ZapA is a bacterial cell division protein that associates with the FtsZ ring. The target here comes from Alphaproteobacteria, and the sequence may represent only one domain of the protein.

Target sequence: MPEVTIHIGGRGFEVSCQEGEESYLHSAAKMLDDEAQVLSDQIGRMPEARMLLMAGLMLADKTAAVEDRIKEVEAELAERMQELEALKNAPPPEPERVEVAVVPPQVTESLAELAARTEALAQQVEEQAAS

The starting binder is a 73-residue miniprotein that meets the target with two helices.

Starting sequence: SKAELIKRLKKRMKAFDRLMKLIFKSMIKEDEAAAGKGGSKKELRKKRKKYQSFLEMFRAKREARLERVKKSS

This is the structural model for those sequences.
């Protein structure tokens, strides 16, 4: 199995991967490193574990925002297509997609639960570091 | 619905803001402990300002998104 070194926040991490997965690992690491660059530019150096936690939280927030944006755009598109089809008398597109594209409440609650779990983990890491 | 989206955005924003504050508070405590007997209060105040500025930037991005969602029809 090849080993690759990924770079996040000016730090290298050696990871084993299957051959052909190297580009996926570098792509994922770049996402985290982009967030770590923002942290470094604004705040400066921080301990490795905290840097990774912050970069991960920033990326998670971006991911959730993108998902919300996609739902927002899909709802807008469906509304405009309905207006156009009323003017043209065209058949509607796949109707089941328009209504059920909404993220279920379980996903929203899972994100809130993840944030709560991350908070508890951060407190435990802080307590471990203090001991 | 848009009301539910706004509620969800607000809850997520508060949770992330709280988590970031906890992380920064912990980092300040570590710096105070490391500096111990001769720590510079001026340097610690400088760090707190940087952290507050970062939090404000993060909040501004989330507030702009809330305003865009409110204005879309």
């Amino acid at each position: 199995m090849p080993e690759v070194t990924i770079h996040i926040g000016g730090r290298g991490f050696e990871v084993s991967c299957q051959e052909g997965e190297e580009s996926y690992l570098h792509s994922a690491a770049k996402m985290l490193d982009d967030e770590a660059q923002v942290l470094s530019d604004q705040i400066g150096r921080m301990p490795e574990a905290r840097m990774l936690l912050m970069a991960g939280l920033m990326l998670a927030d971006k991911t959730a925002a993108v998902e919300d944006r996609i739902k927002e755009v899909e709802a807008e598109l469906a509304e405009r297509m309905q207006e156009l089809e009323a003017l043209k008398n065209a058949p509607p597109p796949e109707p089941e997609r328009v209504e059920v594209a909404v993220v279920p409440p379980q996903v929203t609650e899972s994100l809130a639960e993840l944030a709560a779990r991350t908070e508890a983990l951060a407190q435990q890491v802080e307590e471990q570091a203090a001991s | 619905s848009k009301a539910e989206l706004i509620k969800r955005l607000k809850k997520r924003m508060k949770a992330f803001d709280r988590l970031m504050k906890l992380i920064f508070k912990s980092m300040i405590k570590e710096d105070e402990a490391a500096a111990g007997k001769g720590g510079s209060k001026k340097e610690l105040r400088k760090k707190r300002k940087k952290y507050q500025s970062f939090l404000e930037m993060f909040r501004a991005k989330r507030e702009a998104r809330l305003e865009r969602v409110k204005k879309s029809s």

The site on ZapA is almost entirely helical. Leu39, Ile43, Met46, Leu53, Met54, Leu57 and Met58 form a hydrophobic patch, bordered by Gln42 and Arg50. Farther along, small alanines lie among the acidic Asp61, Asp68 and Glu72. All structures and outcomes below are computed rather than measured, with the effect of each change inferred from a model of the complex. Each step alters the incumbent, the best design so far, and is judged against it.

## Step 1: Positions 12, 18, 54 and 65

R12W, R18Y, F54L and R65N are made together. Binder Arg12 touches target Ala64 and forms a salt bridge with Asp68, while binder Phe54 nestles among target Leu39, Gln42, Ile43, Met54 and Met58. Binder Arg65 rests on target Ala65, and Arg18 has no steady partner.

Predicted affinity decreases sharply, and the variant cannot be placed on ZapA with confidence. Losing a charge pair or shrinking a central hydrophobic side chain could each be responsible.

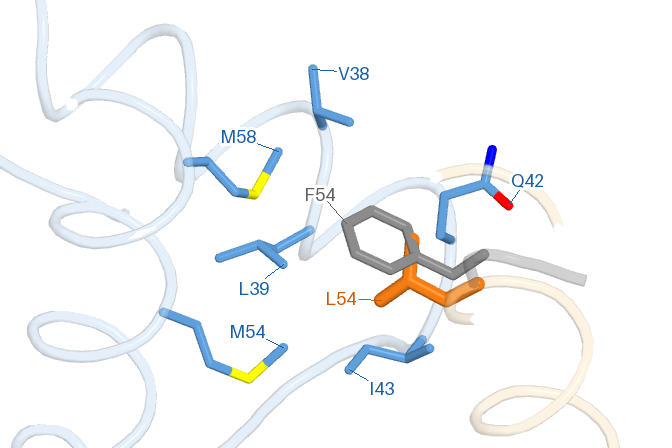
F54L beside target Leu39, Ile43, Met54 and Met58, with the old side chain in gray, the new one in orange and target residues in blue. Dashes in these pictures mark polar contacts in a single prediction; the text follows the consensus of the predictions, so the two can differ.

## Step 2: Positions 16, 54, 58 and 68

The changes are F16Y, F54K, F58Y and R68D. Binder Phe16 and Phe58 both touch target Asp61, with Phe16 also reaching Ala60. Binder Phe54 occupies the hydrophobic patch, and Arg68 lies near the like charge of target Arg69.

The calculation strongly disfavors this variant and finds no reliable binding arrangement. Lysine at 54 is a reasonable suspect, since burying an unpaired charge is costly, but its effect is not isolated.

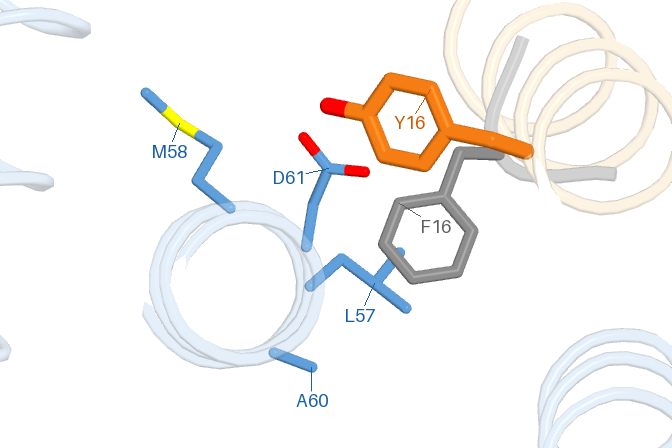
F16Y near target Leu57, Ala60 and Asp61, with the variant superimposed on the incumbent's pose.

## Step 3: Positions 5, 15, 30 and 73

This step combines L5K, A15Q, E30W and S73H. Binder Leu5 lies against target Asp68, and binder Glu30 pairs with target Arg50. The binder's Ala15 makes no lasting contact, and its Ser73 only grazes target Glu76.

The modelled interaction gets weaker. Lys5 now touches target Glu72, Trp30 leans on Arg50, and Gln15 and His73 find no steady partners. Binder Phe16 also loses target Ala60, and Phe58 loses Asp61. Tryptophan packing may be a poor substitute for the salt bridge, though the other losses could contribute.

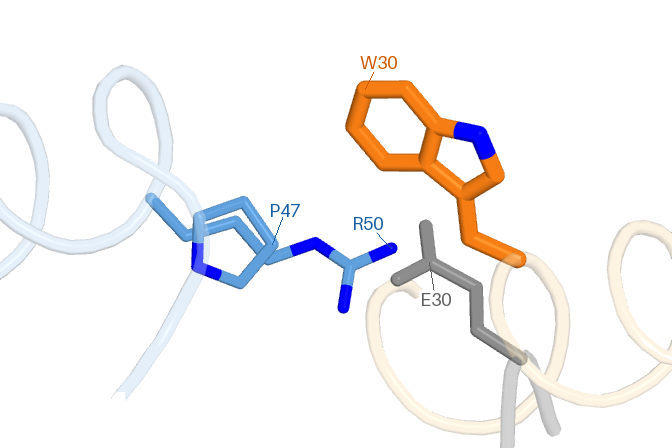
E30W next to target Pro47 and Arg50.

## Step 4: Position 12

R12G removes the binder side chain that covers target Ala64 and pairs with Asp68.

The result is a poorer predicted binder whose position on the target is uncertain. Because the change stands alone, it implicates Arg12 directly. Glycine can supply neither packing nor charge, and it may also loosen the helix.

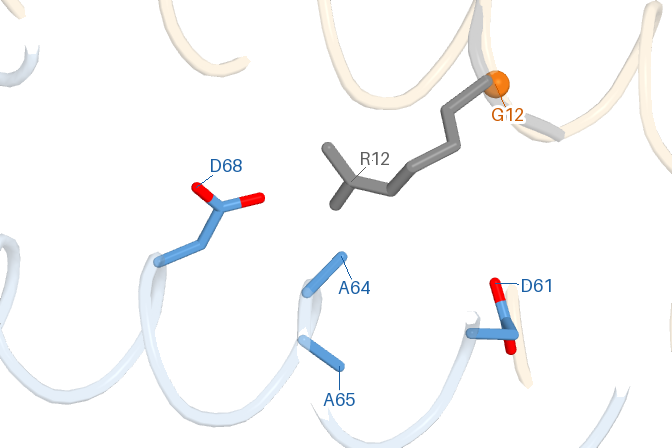
R12G opposite target Ala64 and Asp68, with the variant overlaid on the incumbent's pose.

## Step 5: Positions 19, 26, 29 and 30

L19Q, S26T, K29F and E30K all fall in the binder's first helix. Ser26 hydrogen bonds to target Arg50, which Glu30 also engages. Leu19 brushes target Leu57, and Lys29 has no regular contact.

Predicted affinity drops steeply, and no dependable complex emerges. Reversing the charge at 30 plausibly turns attraction to Arg50 into repulsion, although the accompanying changes may share the blame.

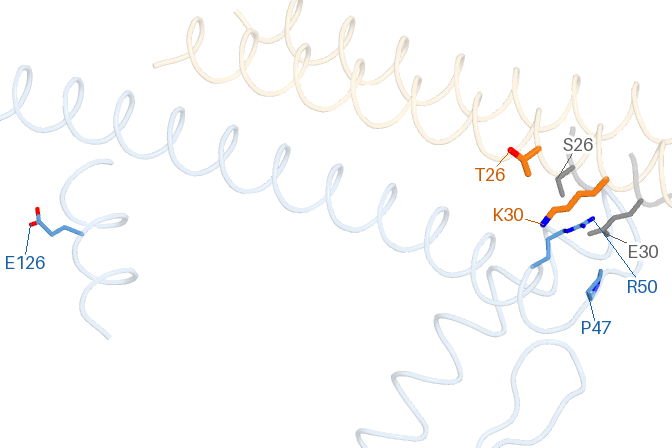
E30K and S26T near target Pro47 and Arg50.

## Step 6: Positions 8, 54, 58 and 69

Here the changes are R8K, F54Y, F58H and V69I. Binder Arg8 forms a salt bridge with target Asp68, close to target Lys71. On the binder's second helix, Phe54 sits in the hydrophobic patch, Phe58 meets target Asp61, and Val69 just reaches target Glu72.

The modelled interaction becomes much weaker, with no well-defined placement. One possibility is that the patch accommodates a tyrosine hydroxyl poorly, but the changes cannot be judged separately.

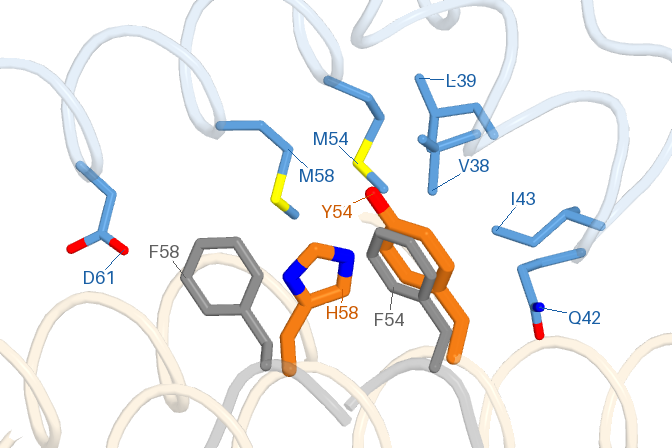
F54Y and F58H with target Leu39, Ile43, Met54, Met58 and Asp61.

## Step 7: Positions 12, 26, 57 and 65

R12A, S26R, M57I and R65V span both binder helices. Arg12 contacts the target's Ala64 and Asp68, Ser26 its Arg50, Met57 its Gln42, and Arg65 its Ala65.

This combination is heavily disfavored by the calculation, and its contacts cannot be assigned. Alanine cannot pair with Asp68, and arginine at 26 would bring positive charge toward Arg50. Either could hurt.

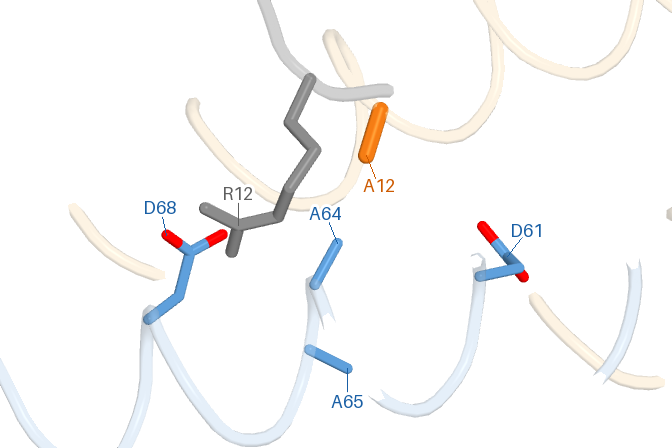
R12A facing target Asp61, Ala64, Ala65 and Asp68.

## Step 8: Position 24

F24W enlarges a binder ring that lies against target Ile43 and Met54.

Predicted affinity decreases, and the model no longer settles on a trustworthy arrangement. Tryptophan preserves aromatic character, so the likely difficulty is fitting its larger indole into a space that suits phenylalanine.

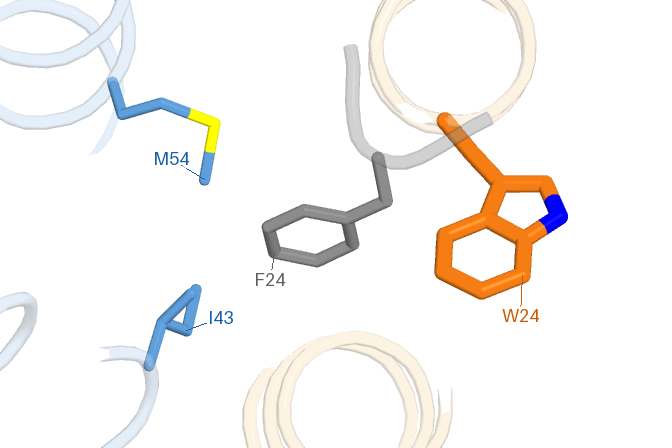
F24W beside target Ile43 and Met54.

## Step 9: Positions 8, 23, 30 and 68

The variant carries R8T, I23D, E30W and R68S. Binder Ile23 packs against target Leu53 and Met54. Binder Arg8 and Glu30 pair with target Asp68 and Arg50, respectively, and binder Arg68 neighbors target Arg69.

It is a far poorer predicted binder, with no convincing docked position. Aspartate at 23 would press a carboxylate against nonpolar side chains, probably compounding the loss of Glu30.

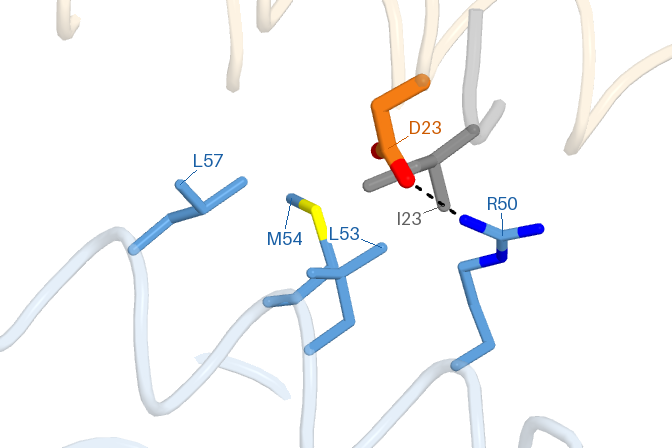
I23D among target Arg50, Leu53, Met54 and Leu57.

## Step 10: Position 8

R8T is now made alone, replacing the binder arginine that pairs with target Asp68 near target Lys71.

Predicted affinity is essentially unchanged, so the starting design remains the incumbent. Thr8 makes no steady contact. The lost salt bridge may have been worth little, perhaps because repulsion from Lys71 offset it. This suggests that the penalty in step 9 comes mainly from the other changes.

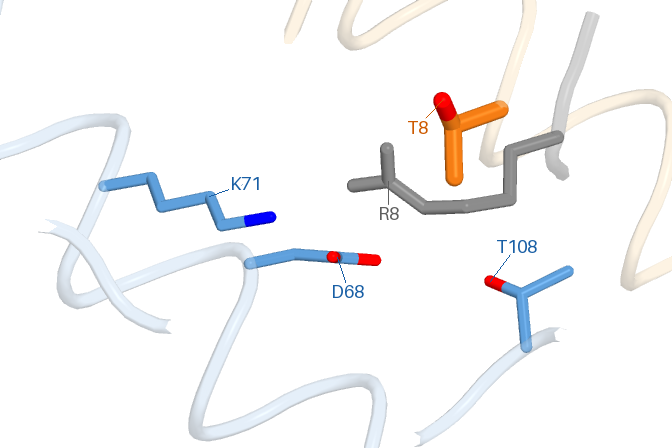
R8T near target Asp68 and Lys71.

## Step 11: Position 57

M57R replaces a methionine on the binder's second helix that rests against target Gln42.

The modelled interaction gets stronger, and M57R is carried forward in a new incumbent. Arg57 hydrogen bonds to Gln42. At this polar rim of the patch, a long hydrogen bond donor probably suits the glutamine amide better than methionine does.

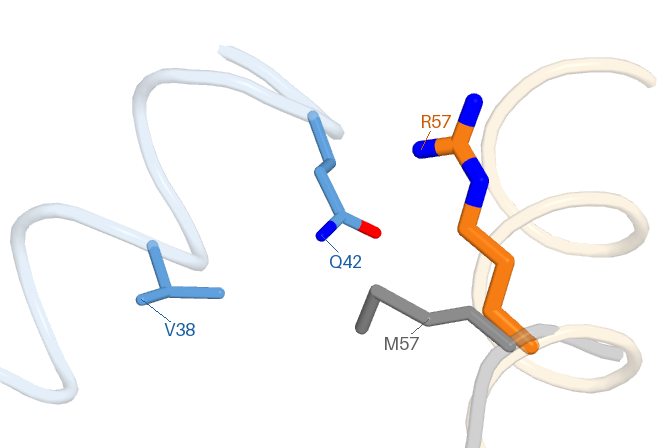
M57R alongside target Val38 and Gln42.

## Step 12: Position 16

F16Y adds a hydroxyl to the binder ring lying over target Ala60 and Asp61.

The calculation shows no clear preference, and the incumbent keeps phenylalanine. Tyr16 makes the same contacts, while binder Arg65 gains a salt bridge to Asp61 without evident net benefit. The hydroxyl seems tolerated, making F16Y an unlikely sole cause of the result in step 2.

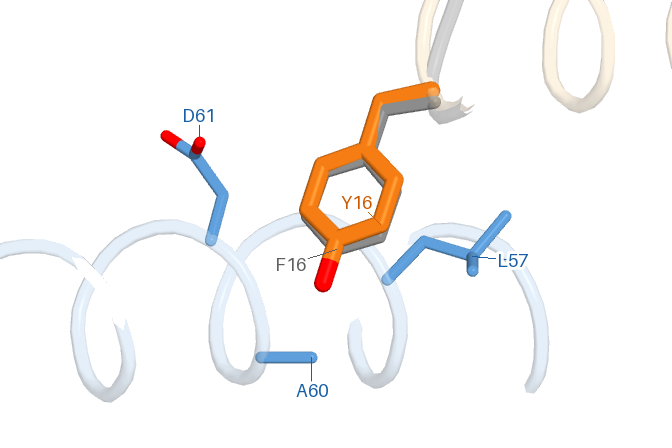
F16Y with target Leu57, Ala60 and Asp61.

## Step 13: Position 20

M20Y alters the binder's first helix, where Met20 touches target Met54 and Leu57 in the incumbent.

Predicted affinity increases, and M20Y joins M57R. Tyr20 retains both partners and extends to target Met58. Elsewhere, binder Phe54 loses target Leu39, and binder Phe58 eases away from target Asp61. A broad, rigid ring may cover this methionine-rich surface well enough to outweigh those losses.

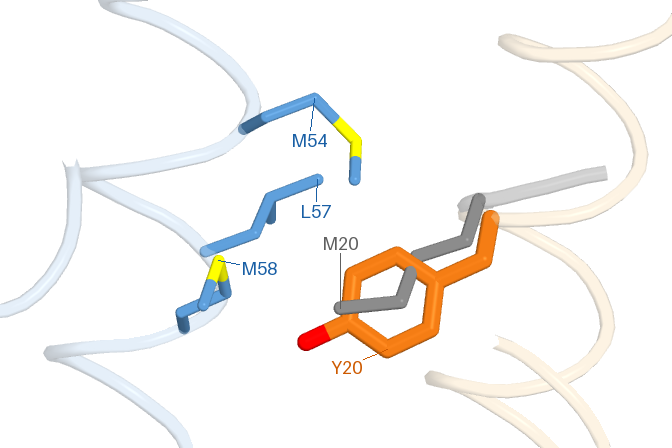
M20Y against target Met54, Leu57 and Met58.

## Step 14: Position 23

I23F puts a ring one turn farther along the binder helix, where isoleucine meets target Leu53 and Met54.

The modelled interaction weakens greatly, and Ile23 stays. Phe23 keeps those neighbors and adds target Arg50, but binder Tyr20 loses target Leu57. The larger side chain may disturb the packing around it, so an added contact need not mean a better fit.

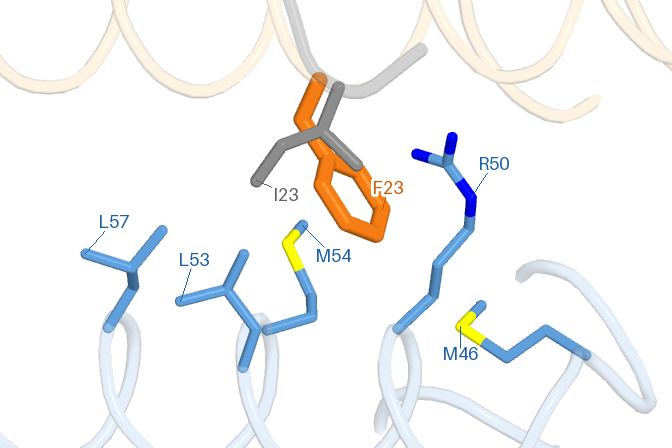
I23F amid target Met46, Arg50, Leu53, Met54 and Leu57.

## Step 15: Positions 50, 54, 58 and 69

K50R, F54M, F58Y and V69P lie along the binder's second helix. Lys50 touches target Ile43, and Phe54 contacts target Gln42, Ile43, Met54 and Met58. Phe58 and Val69 only skim target Asp61 and Glu72, respectively.

A large decrease in predicted affinity follows, leaving the binding geometry unresolved. Proline may break the helix, and methionine lacks the flat face of Phe54, but neither effect is isolated.

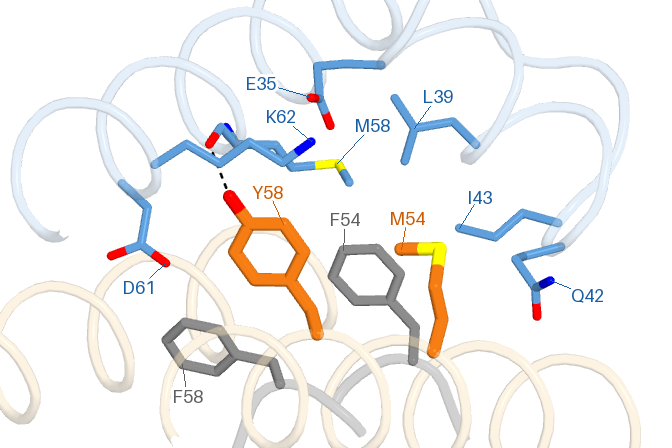
F54M and F58Y near target Leu39, Gln42, Ile43, Met58 and Asp61.

## Step 16: Positions 14, 19, 22 and 62

K14R, L19A, L22S and R62Y are introduced together. Binder Lys14 and Leu22 have no steady target contact. Binder Leu19 now rests on target Leu57, and Arg62 forms a salt bridge with target Asp61.

The calculation favors the variant, and all four changes enter the incumbent. Tyr62 both hydrogen bonds to Asp61 and packs against it, whereas Arg14, Ala19 and Ser22 make no lasting contact. Tyrosine's combination of ring and hydroxyl is the most visible explanation, but the credit belongs to the set.

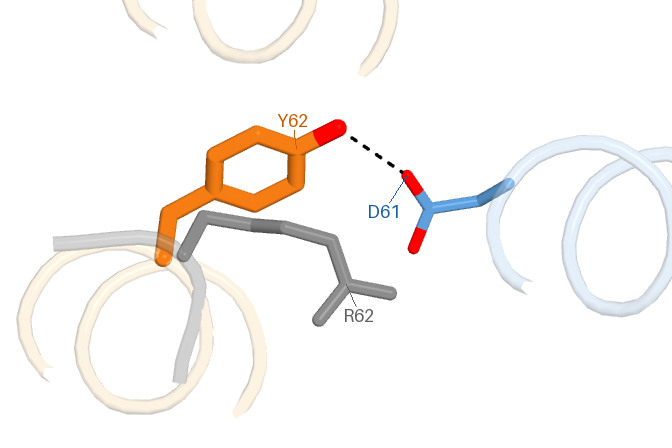
R62Y beside target Asp61.

## Step 17: Positions 5, 9, 27 and 30

The changes are L5Y, L9I, M27N and E30Y. Binder Leu5 touches target Asp68 and Glu72, and Leu9 grazes Asp68. Binder Met27 lies against target Met46 and Arg50, with Glu30 pairing to the latter.

The variant is a poorer predicted binder and is set aside. Tyr5 keeps its packing and hydrogen bonds to Glu72 and the Asp68 backbone, while Ile9 remains marginal. Asn27 hydrogen bonds to Arg50, and Tyr30 rests on target Pro47. Binder Tyr20 picks up target Met58 and Ser73 bonds to target Glu79, but Arg8 leaves Asp68 and Lys71. The new contacts apparently fail to repay the lost packing and charge pairing around Arg50.

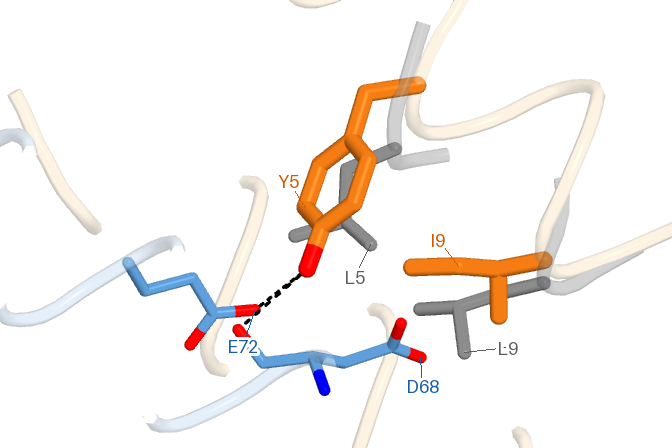
L5Y and L9I opposite target Asp68 and Glu72.

## Step 18: Position 12

R12F substitutes an aromatic ring for the binder arginine that contacts target Ala64 and Asp68.

Predicted affinity falls sharply, and Arg12 is retained. Phe12 still covers Ala64 but cannot form the salt bridge, and a new pairing between binder Arg8 and target Glu67 does not compensate. Together with R12G, this suggests that position 12 needs charge as well as packing.

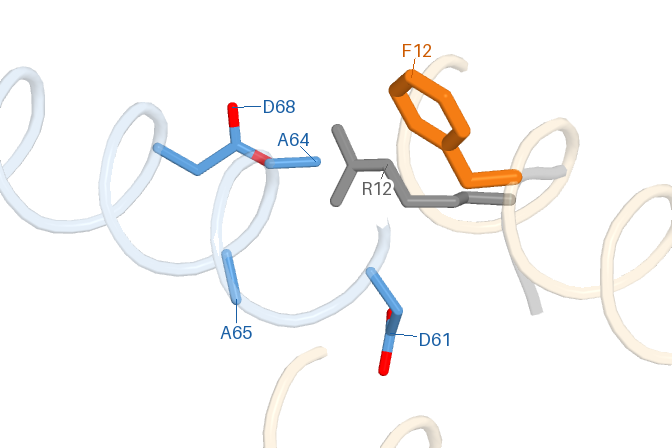
R12F with target Asp61, Ala64, Ala65 and Asp68.

## The resulting design

The best design is the incumbent from step 16, carrying K14R, L19A, M20Y, L22S, M57R and R62Y. It is a far better predicted binder than the start, and its interface is modelled with confidence.

Final sequence: SKAELIKRLKKRMRAFDRAYKSIFKSMIKEDEAAAGKGGSKKELRKKRKKYQSFLERFRAKYEARLERVKKSS

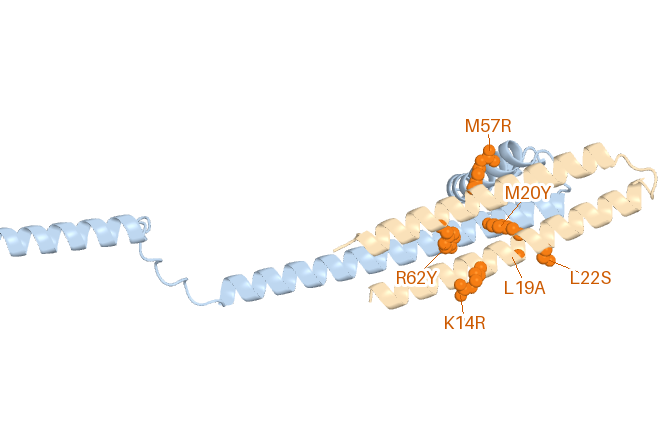
The whole final complex, with ZapA in pale blue, the binder in pale orange and side chains that differ from the start as orange spheres.

## What ZapA asks of a binder

The predictions favor a closely fitted hydrophobic center, with binder Tyr20, Ile23, Phe24 and Phe54 gathered around target Met54. Size must be judged position by position: tyrosine is preferred to methionine at 20, but phenylalanine at 23 and tryptophan at 24 are disfavored. Every variant replacing Phe54 fares much worse, although always with other changes present.

Around this center, the predictions favor complementary polar side chains. The clearest case is binder Arg12 opposite target Asp68, whereas Arg8 is dispensable. Arginine at 57 suits target Gln42, though the final model shows packing there in place of the earlier hydrogen bond. Near target Asp61, either phenylalanine or tyrosine serves at 16, and Tyr62 belongs to a favored set. Binder Ser26, Met27 and Glu30 surround target Arg50, and grouped changes support keeping them.

On these predictions, a designer should avoid removing the charge at 12 or crowding positions 23 and 24. Less directly, they also argue against putting charges into the hydrophobic patch, placing positive residues beside target Arg50, or introducing proline into a binding helix.